Mutating a minibinder against a heptose-phosphate phosphatase

The target is lipopolysaccharide core heptose(II)-phosphate phosphatase from Enterobacteriaceae.

Target sequence: MQNYNLYSSNTVRTIQSATWFSAGRSLTVDKKMMDCGSGIYASINTLLKKSQNKNIVIFTHNHCLTYIAKNKRGVKFDPDYLNALVMHAENGKLFLDGEFVPG

Starting binder sequence: MFTFKPRPSPRRRSGRKRSRVIVIDAAEAKTRAIRELAVAVLVYLDFVDNGRPVSPRELRRAVERELRRLQ

Folding the sequences together gives this model.
């Protein structure tokens, strides 16, 4: 069963990385995933609605991950170790569950 | 290979499934690293979708098993 829908911001680097990640899954490009300010939460919720509340994977930029991590918990993440943030959605809100780091 | 680092969730306990959102930094990375992350994410989502506790140790073992199968 398909477990997620895949999205990427609108840059060559993110699209190329998402394509390698995809292993044949469809990729949808969404330029709002370049906007790493407070609007990122509304943009992510829009993608969840488009995906009919399936799990989603989003390729974006270090600045976006840093923004989300800092503002969700008030904890500063070290961007050199951060490859993926893992969150869940509930009632239109996003909650940080953890992260994947290399090593 | 990637390690899952869980974050505490002291506000709520929930046994309900929730949509997961995984946000990935598109750093300049080797294709193999990107593929290994893809396996880690799929295994993570499989644990979550099947109601398995996501312990870093159990997740790592499952990811390592899957990566060996794919060789």
């Amino acid at each position: 069963m398909q477990n997620y829908n895949l999205y990427s911001s609108n840059t060559v680097r993110t699209i190329q990385s998402a394509t390698w990640f995809s292993a044949g899954r469809s990729l949808t490009v969404d330029k709002k995933m370049m906007d790493c300010g407070s609007g990122i939460y509304a943009s992510i919720n829009t993608l969840l609605k488009k995906s009919q509340n399936k799990n989603i994977v989003i390729f974006t930029h270090n600045h976006c991950l840093t923004y989300i991590a800092k503002n969700k918990r008030g904890v500063k993440f070290d961007p050199d170790y951060l490859n993926a943030l893992v969150m869940h959605a509930e009632n239109g809100k996003l909650f940080l569950d953890g992260e994947f780091v290399p090593g | 290979m990637f390690t899952f680092k869980p974050r505490p969730s002291p506000r709520r306990r929930s046994g309900r499934k929730r949509s997961r959102v995984i946000v990935i930094d598109a750093a300049e990375a080797k294709t193999r690293a990107i593929r290994e992350l893809a396996v880690a994410v799929l295994v993570y989502l499989d644990f979550v979708d099947n109601g398995r506790p996501v312990s870093p140790r159990e997740l790592r073992r499952a990811v390592e098993r899957e990566l060996r199968r794919l060789q």

All structures and binding outcomes here are computed estimates, and none has been measured.

What does R12Y+R20N+R35W do to the starting binder? Prediction: computed binding holds steady. Binder position 12 trades a salt bridge with target E90 for packing on H88, binder N20 keeps the backbone hydrogen bonds to target N55 and I56, and position 35 loses touch with target W20. These arginines look dispensable. Only improvements are carried forward, so the starting design remains the parent sequence.

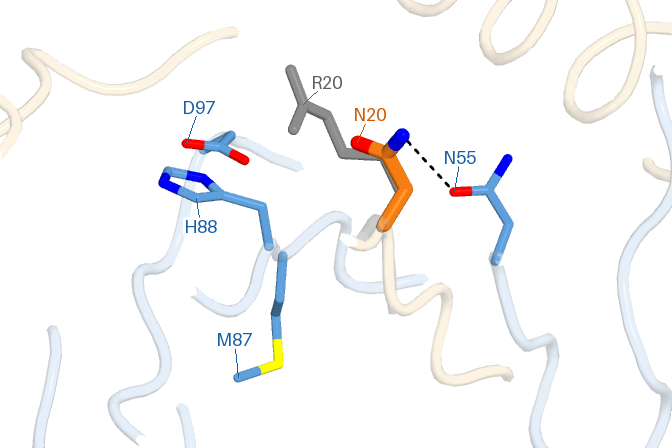
R20N near target N55, M87, H88 and D97, with the old side chain gray, the new one orange and target residues blue. Each close-up shows one of several predicted models, with close polar atoms joined by dashes; the text goes by what most predictions agree on, which may be fewer bonds.

How does I24S+L42F+L45K fare? Prediction: it is strongly disfavored by the calculation. In the parent sequence, I24 packs against target F21, V57 and F59, while L42 and L45 touch target Y4. Serine plausibly leaves that hydrophobic patch uncovered, but the mutant has no reliable placement, so the cause is uncertain.

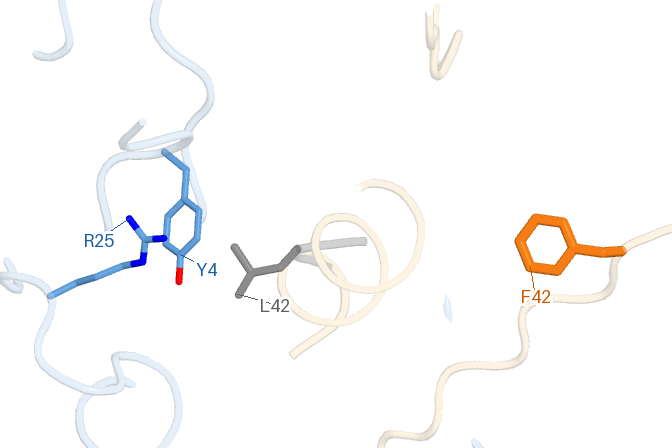
L42F laid onto the parent's pose, beside target Y4 and R25.

What about F4I+L37V+L45E? Prediction: computed binding goes down sharply, and again the binder cannot be placed with confidence. The parent's F4 and L37 both lean on target F100. Shrinking them while charging position 45 may strip away too much nonpolar contact.

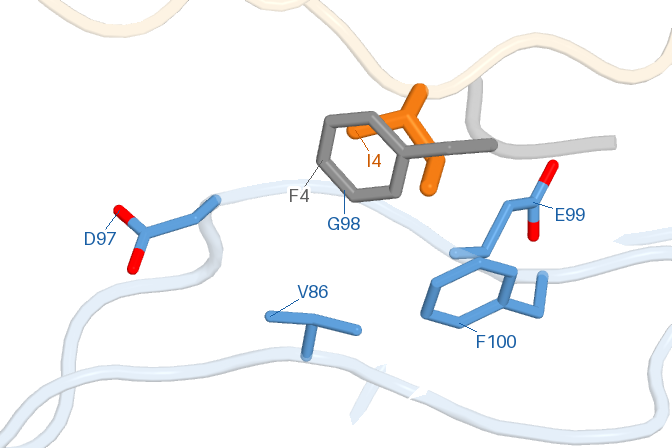
F4I laid onto the parent's pose, near target V86, G98 and F100.

What happens with V21W alone? Prediction: predicted affinity is much lower. Binder V21, on the second strand, sits among target I44, L48, I56 and M87. Tryptophan also reaches H88 and L94, but binder S19 loses its backbone bond to target A89. The ring is probably too bulky for this pocket.

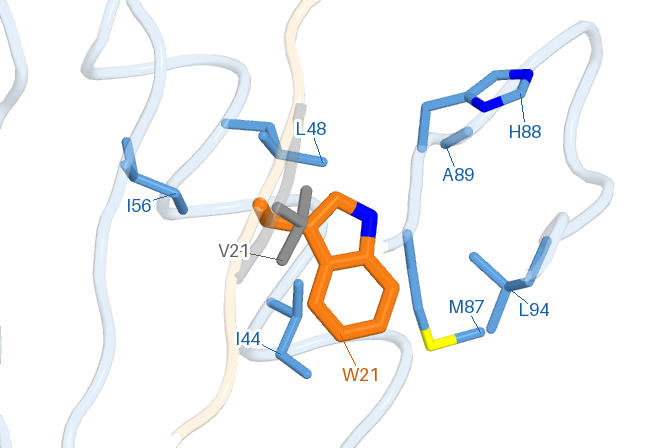
V21W among target I44, L48, I56, M87 and L94.

How does the binder take V23T+I24V+A26Q? Prediction: the mutant is predicted to weaken binding. Binder T23 exchanges target L65 for I58, and binder V24 loses target F21 and V57. Binder Q26 adds a hydrogen bond to target S17, which apparently cannot make up for a smaller, more polar strand surface.

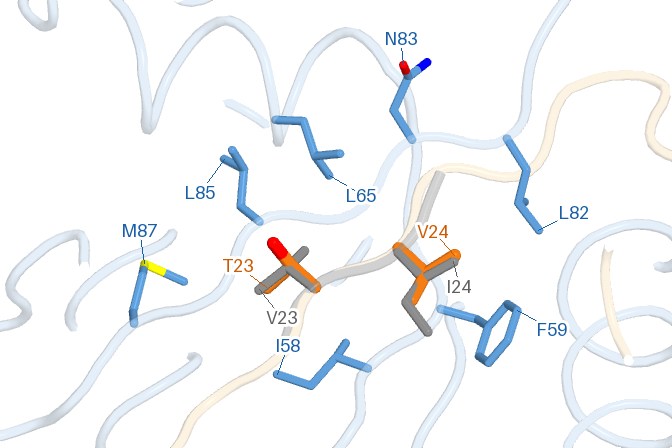
I24V and V23T near target I58, F59, L65 and M87.

Does S19E matter? Prediction: it is predicted to be harmless. This binder loop residue gives up a hydrogen bond to the backbone of target N53 and lies against L48, N53 and K54. Its backbone bond to target A89 survives and may matter more than the side chain.

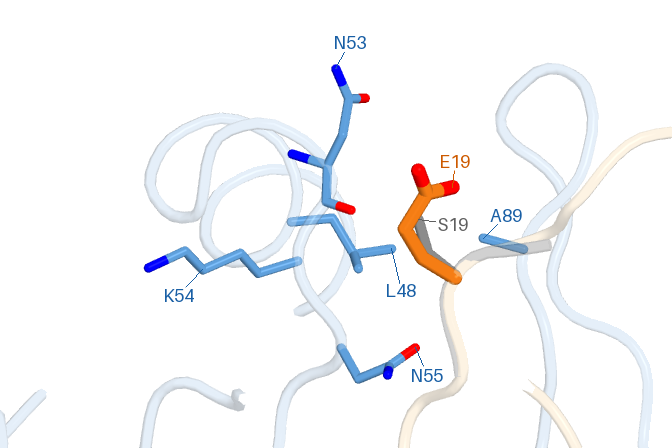
S19E beside target L48, N53, K54 and A89.

What comes of F2P+V21R+I22V? Prediction: computed binding falls steeply. The binder's second strand slips by one residue, so V22 fills the pocket V21 held, while R21 forms a salt bridge with target D97. The slip likely avoids burying a charge. Binder P2 keeps target F100 but loses V101 and P102.

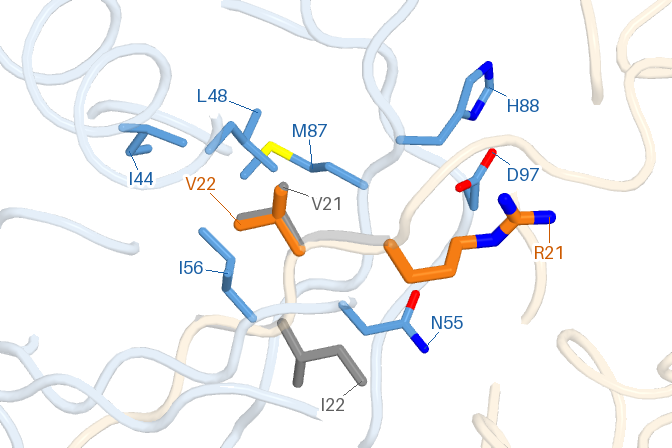
V21R and I22V near target I44, L48, I56, M87 and D97.

And F4H+P10Y+D25E? Prediction: predicted affinity is about the same. Binder H4 still presents a ring to target V86 and F100, and position 10 makes no lasting contact before or after. Binder E25 hydrogen bonds to target N62, as aspartate did, and gains bonds to N83.

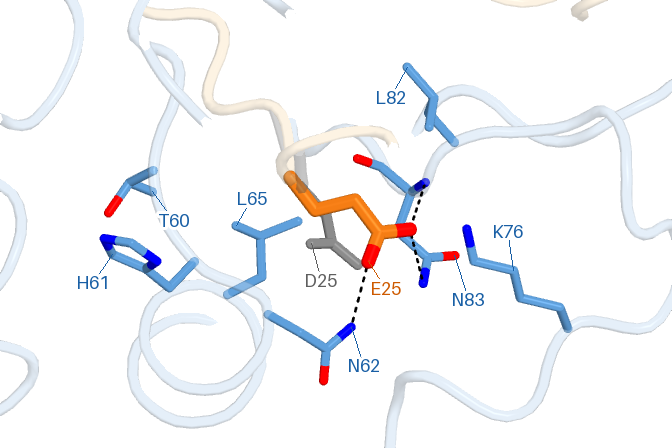
D25E near target N62, L65 and N83.

What is the effect of M1L+T3V+R20Q? Prediction: the calculation is indifferent. The binder loses hydrogen bonds from T3 and R60 to target G103, and packing from R20 on target H88. All the mutated positions keep their backbone pairing, which seems to be their main job.

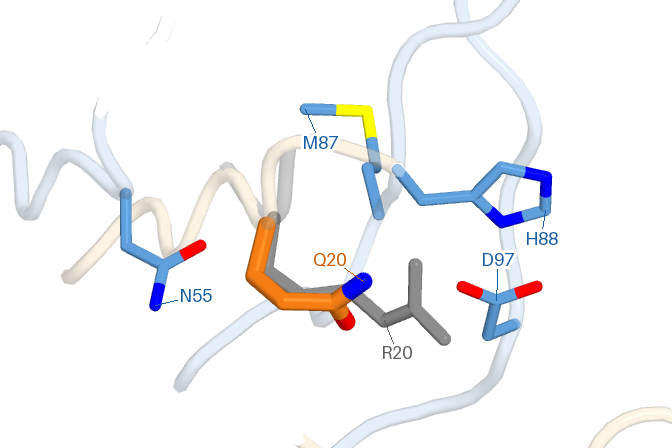
R20Q near target N55, H88 and D97.

How does F4S compare with the parent sequence? Prediction: it is disfavored. Serine only grazes target D97 and G98, leaving the V86 and F100 surface that phenylalanine covered. The binder's N terminus shifts, moving F2 toward target V86. Since histidine was tolerated, position 4 seems to need a ring's bulk.

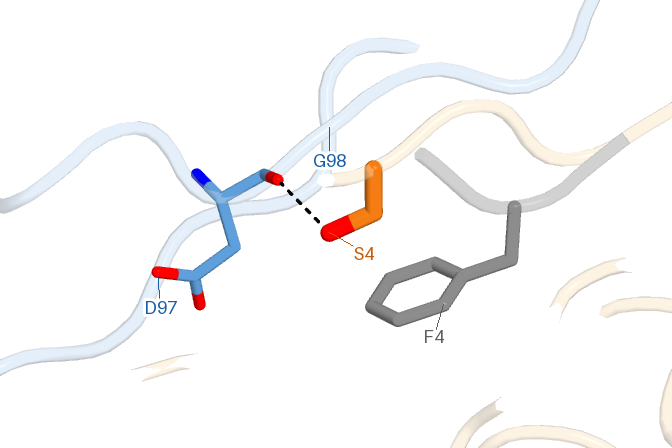
F4S near target D97 and G98, with the old binder laid onto the new pose.

What does I34V+A38I+L45G do? Prediction: computed binding goes down. On the binder's first helix, V34 loses target W20 and F21, and G45 loses target Y4 and N55. Binder I38 still touches target F21, but binder I24 and V41 no longer do. Thinner coverage of these aromatics is a plausible cause.

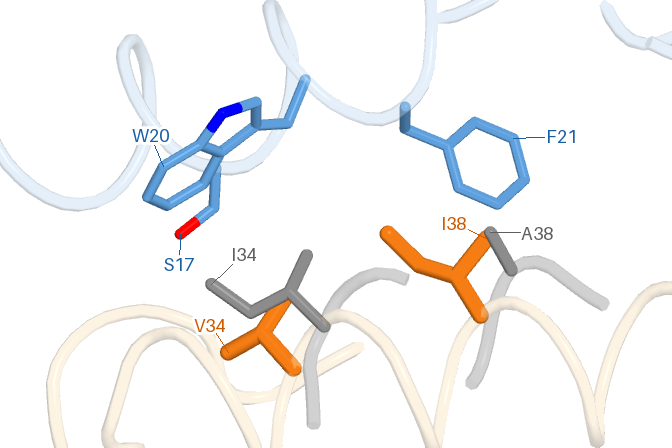
I34V and A38I facing target S17, W20 and F21.

Where does F2E+R7M+R35Y land? Prediction: predicted affinity is lower. Binder E2 leaves target F100, V101 and P102 to hydrogen bond with N83. Binder M7 keeps its backbone bond to target D97 and broadens its packing, while Y35 loses target W20. That last loss was tolerated earlier, so suspicion falls more on the charge at position 2.

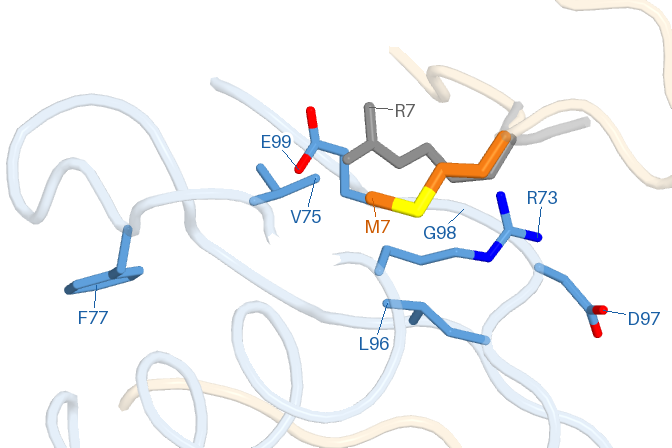
R7M near target R73, L96, D97, G98 and E99.

What about V23S alone? Prediction: it is predicted to be harmful. The binder keeps its backbone bond to target L85 but loses packing on L65 and M87. Strand pairing apparently needs a hydrophobic side chain here to support it.

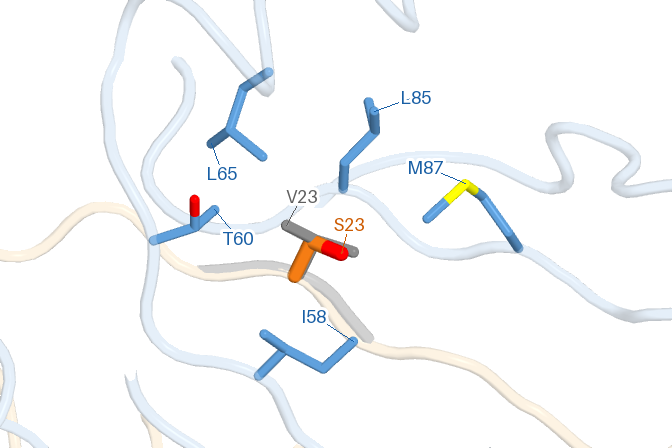
V23S near target L65, L85 and M87.

What follows from Y44V? Prediction: it is predicted to weaken binding greatly. From the first helix, binder Y44 spans target V86 and F100, whereas valine reaches only F100. That modest change hardly explains so large a drop, though the ring may also support the binder's fold.

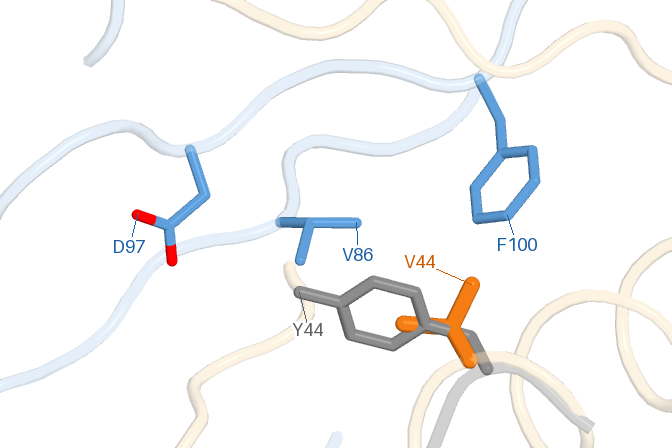
Y44V near target V86, D97 and F100.

How does L42D turn out? Prediction: it is favored by the calculation and becomes the parent sequence. Binder position 42 gives up packing on target Y4, touches Q2 and forms a salt bridge with target R25. A negative charge appears to suit this polar spot better than leucine.

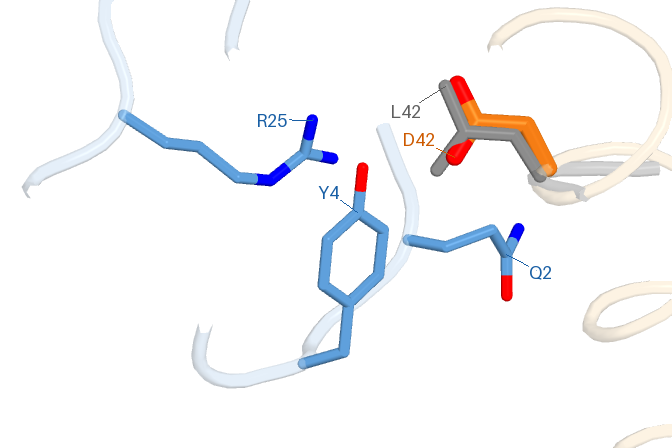
L42D near target Q2, Y4 and R25.

What does R7K+A26F+L45K do to this parent sequence? Prediction: computed binding drops heavily. Binder K7 keeps arginine's contacts, and F26 moves from target F59 to R13, T14 and H61. Binder K45 leaves target Q2 and Y4 for N3, and the bridge from binder D42 to target R25 disappears. The nearby lysine may disrupt it, though no mutation is tested alone.

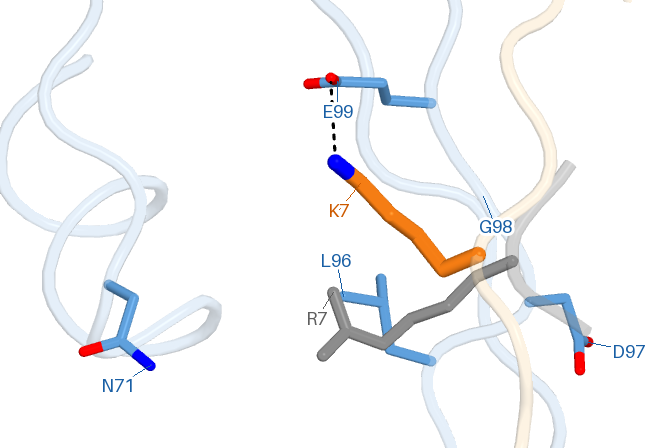
R7K near target L96, D97, G98 and E99.

How about F4Y+V23I+R35A? Prediction: computed binding is essentially unchanged, so the L42D parent sequence stays. Binder Y4 keeps the ring's packing and adds a hydrogen bond to the backbone of target D97. Binder I23 still covers target L65 and M87, and position 35 again loses target W20 with no evident cost.

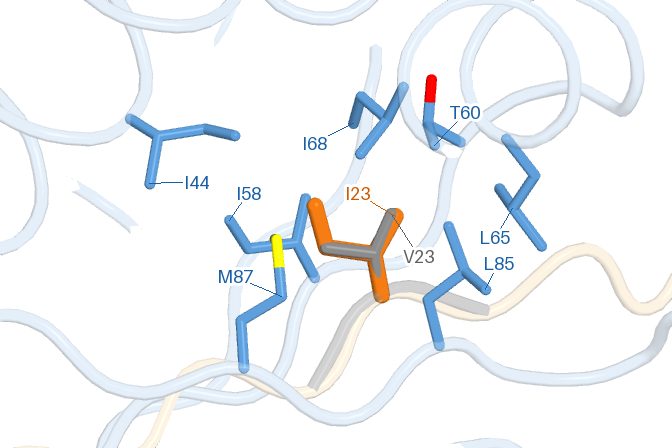
V23I among target I44, I58, L65 and M87.

What does F2P+A26P+T31Y bring? Prediction: it is predicted to strengthen binding and becomes the parent sequence. Binder P2 retains only target F100, P26 adds target T14 and S17 to its F59 contact, and Y31 rests on target W20 as threonine did. Proline may steady the loop after the second strand, and tyrosine offers a broader face, but the credit cannot be divided.

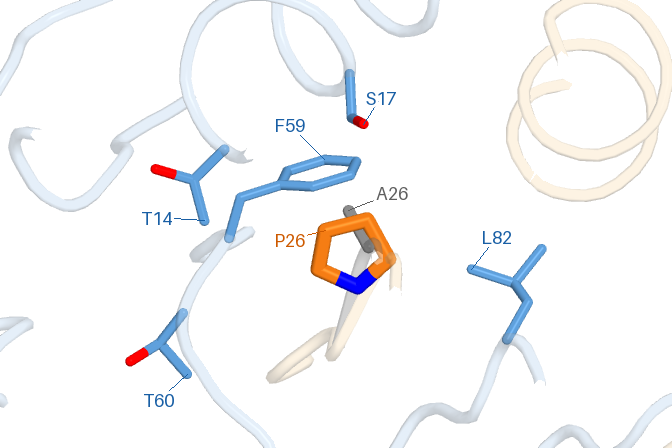
A26P near target T14, S17 and F59.

The best design carries F2P+A26P+T31Y+L42D. Its predicted affinity is much higher than the starting binder's, and its interface is modelled with confidence.

Final binder sequence: MPTFKPRPSPRRRSGRKRSRVIVIDPAEAKYRAIRELAVAVDVYLDFVDNGRPVSPRELRRAVERELRRLQ

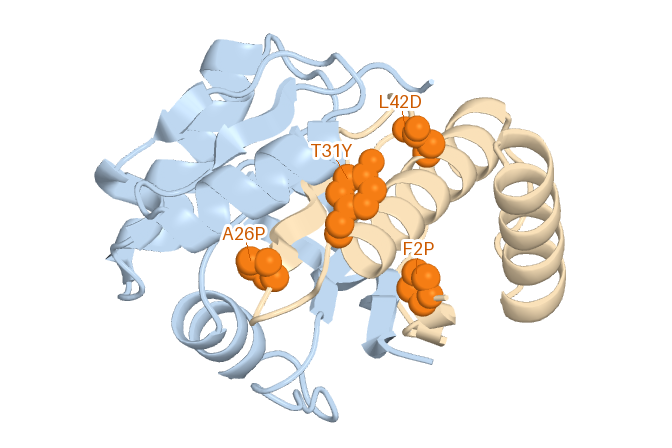
The final complex, target pale blue and binder pale orange, with side chains that differ from the start as orange spheres.

The predictions favor a binder that pairs backbones with the target, its first strand along target E99 to V101 and its second between target I56 to T60 and N83 to M87. On that second strand, they favor a compact valine at 21, valine or isoleucine at 23, and isoleucine at 24. Target V86 and F100 call for rings at binder positions 4 and 44, while the first helix covers target W20 and F21. An aspartate at binder 42 suits target R25, and prolines at 2 and 26 with tyrosine at 31 are favored as a set.

The calculation disfavors tryptophan at binder 21, serine at 4 or 23, and valine at 44. Mutants that put a charge at 2 or 21, shrink I24 or I34, or replace L45 also have lower predicted affinity, though these changes always came with others. Binder positions 1, 3, 10, 12, 19, 20 and 35 look more forgiving.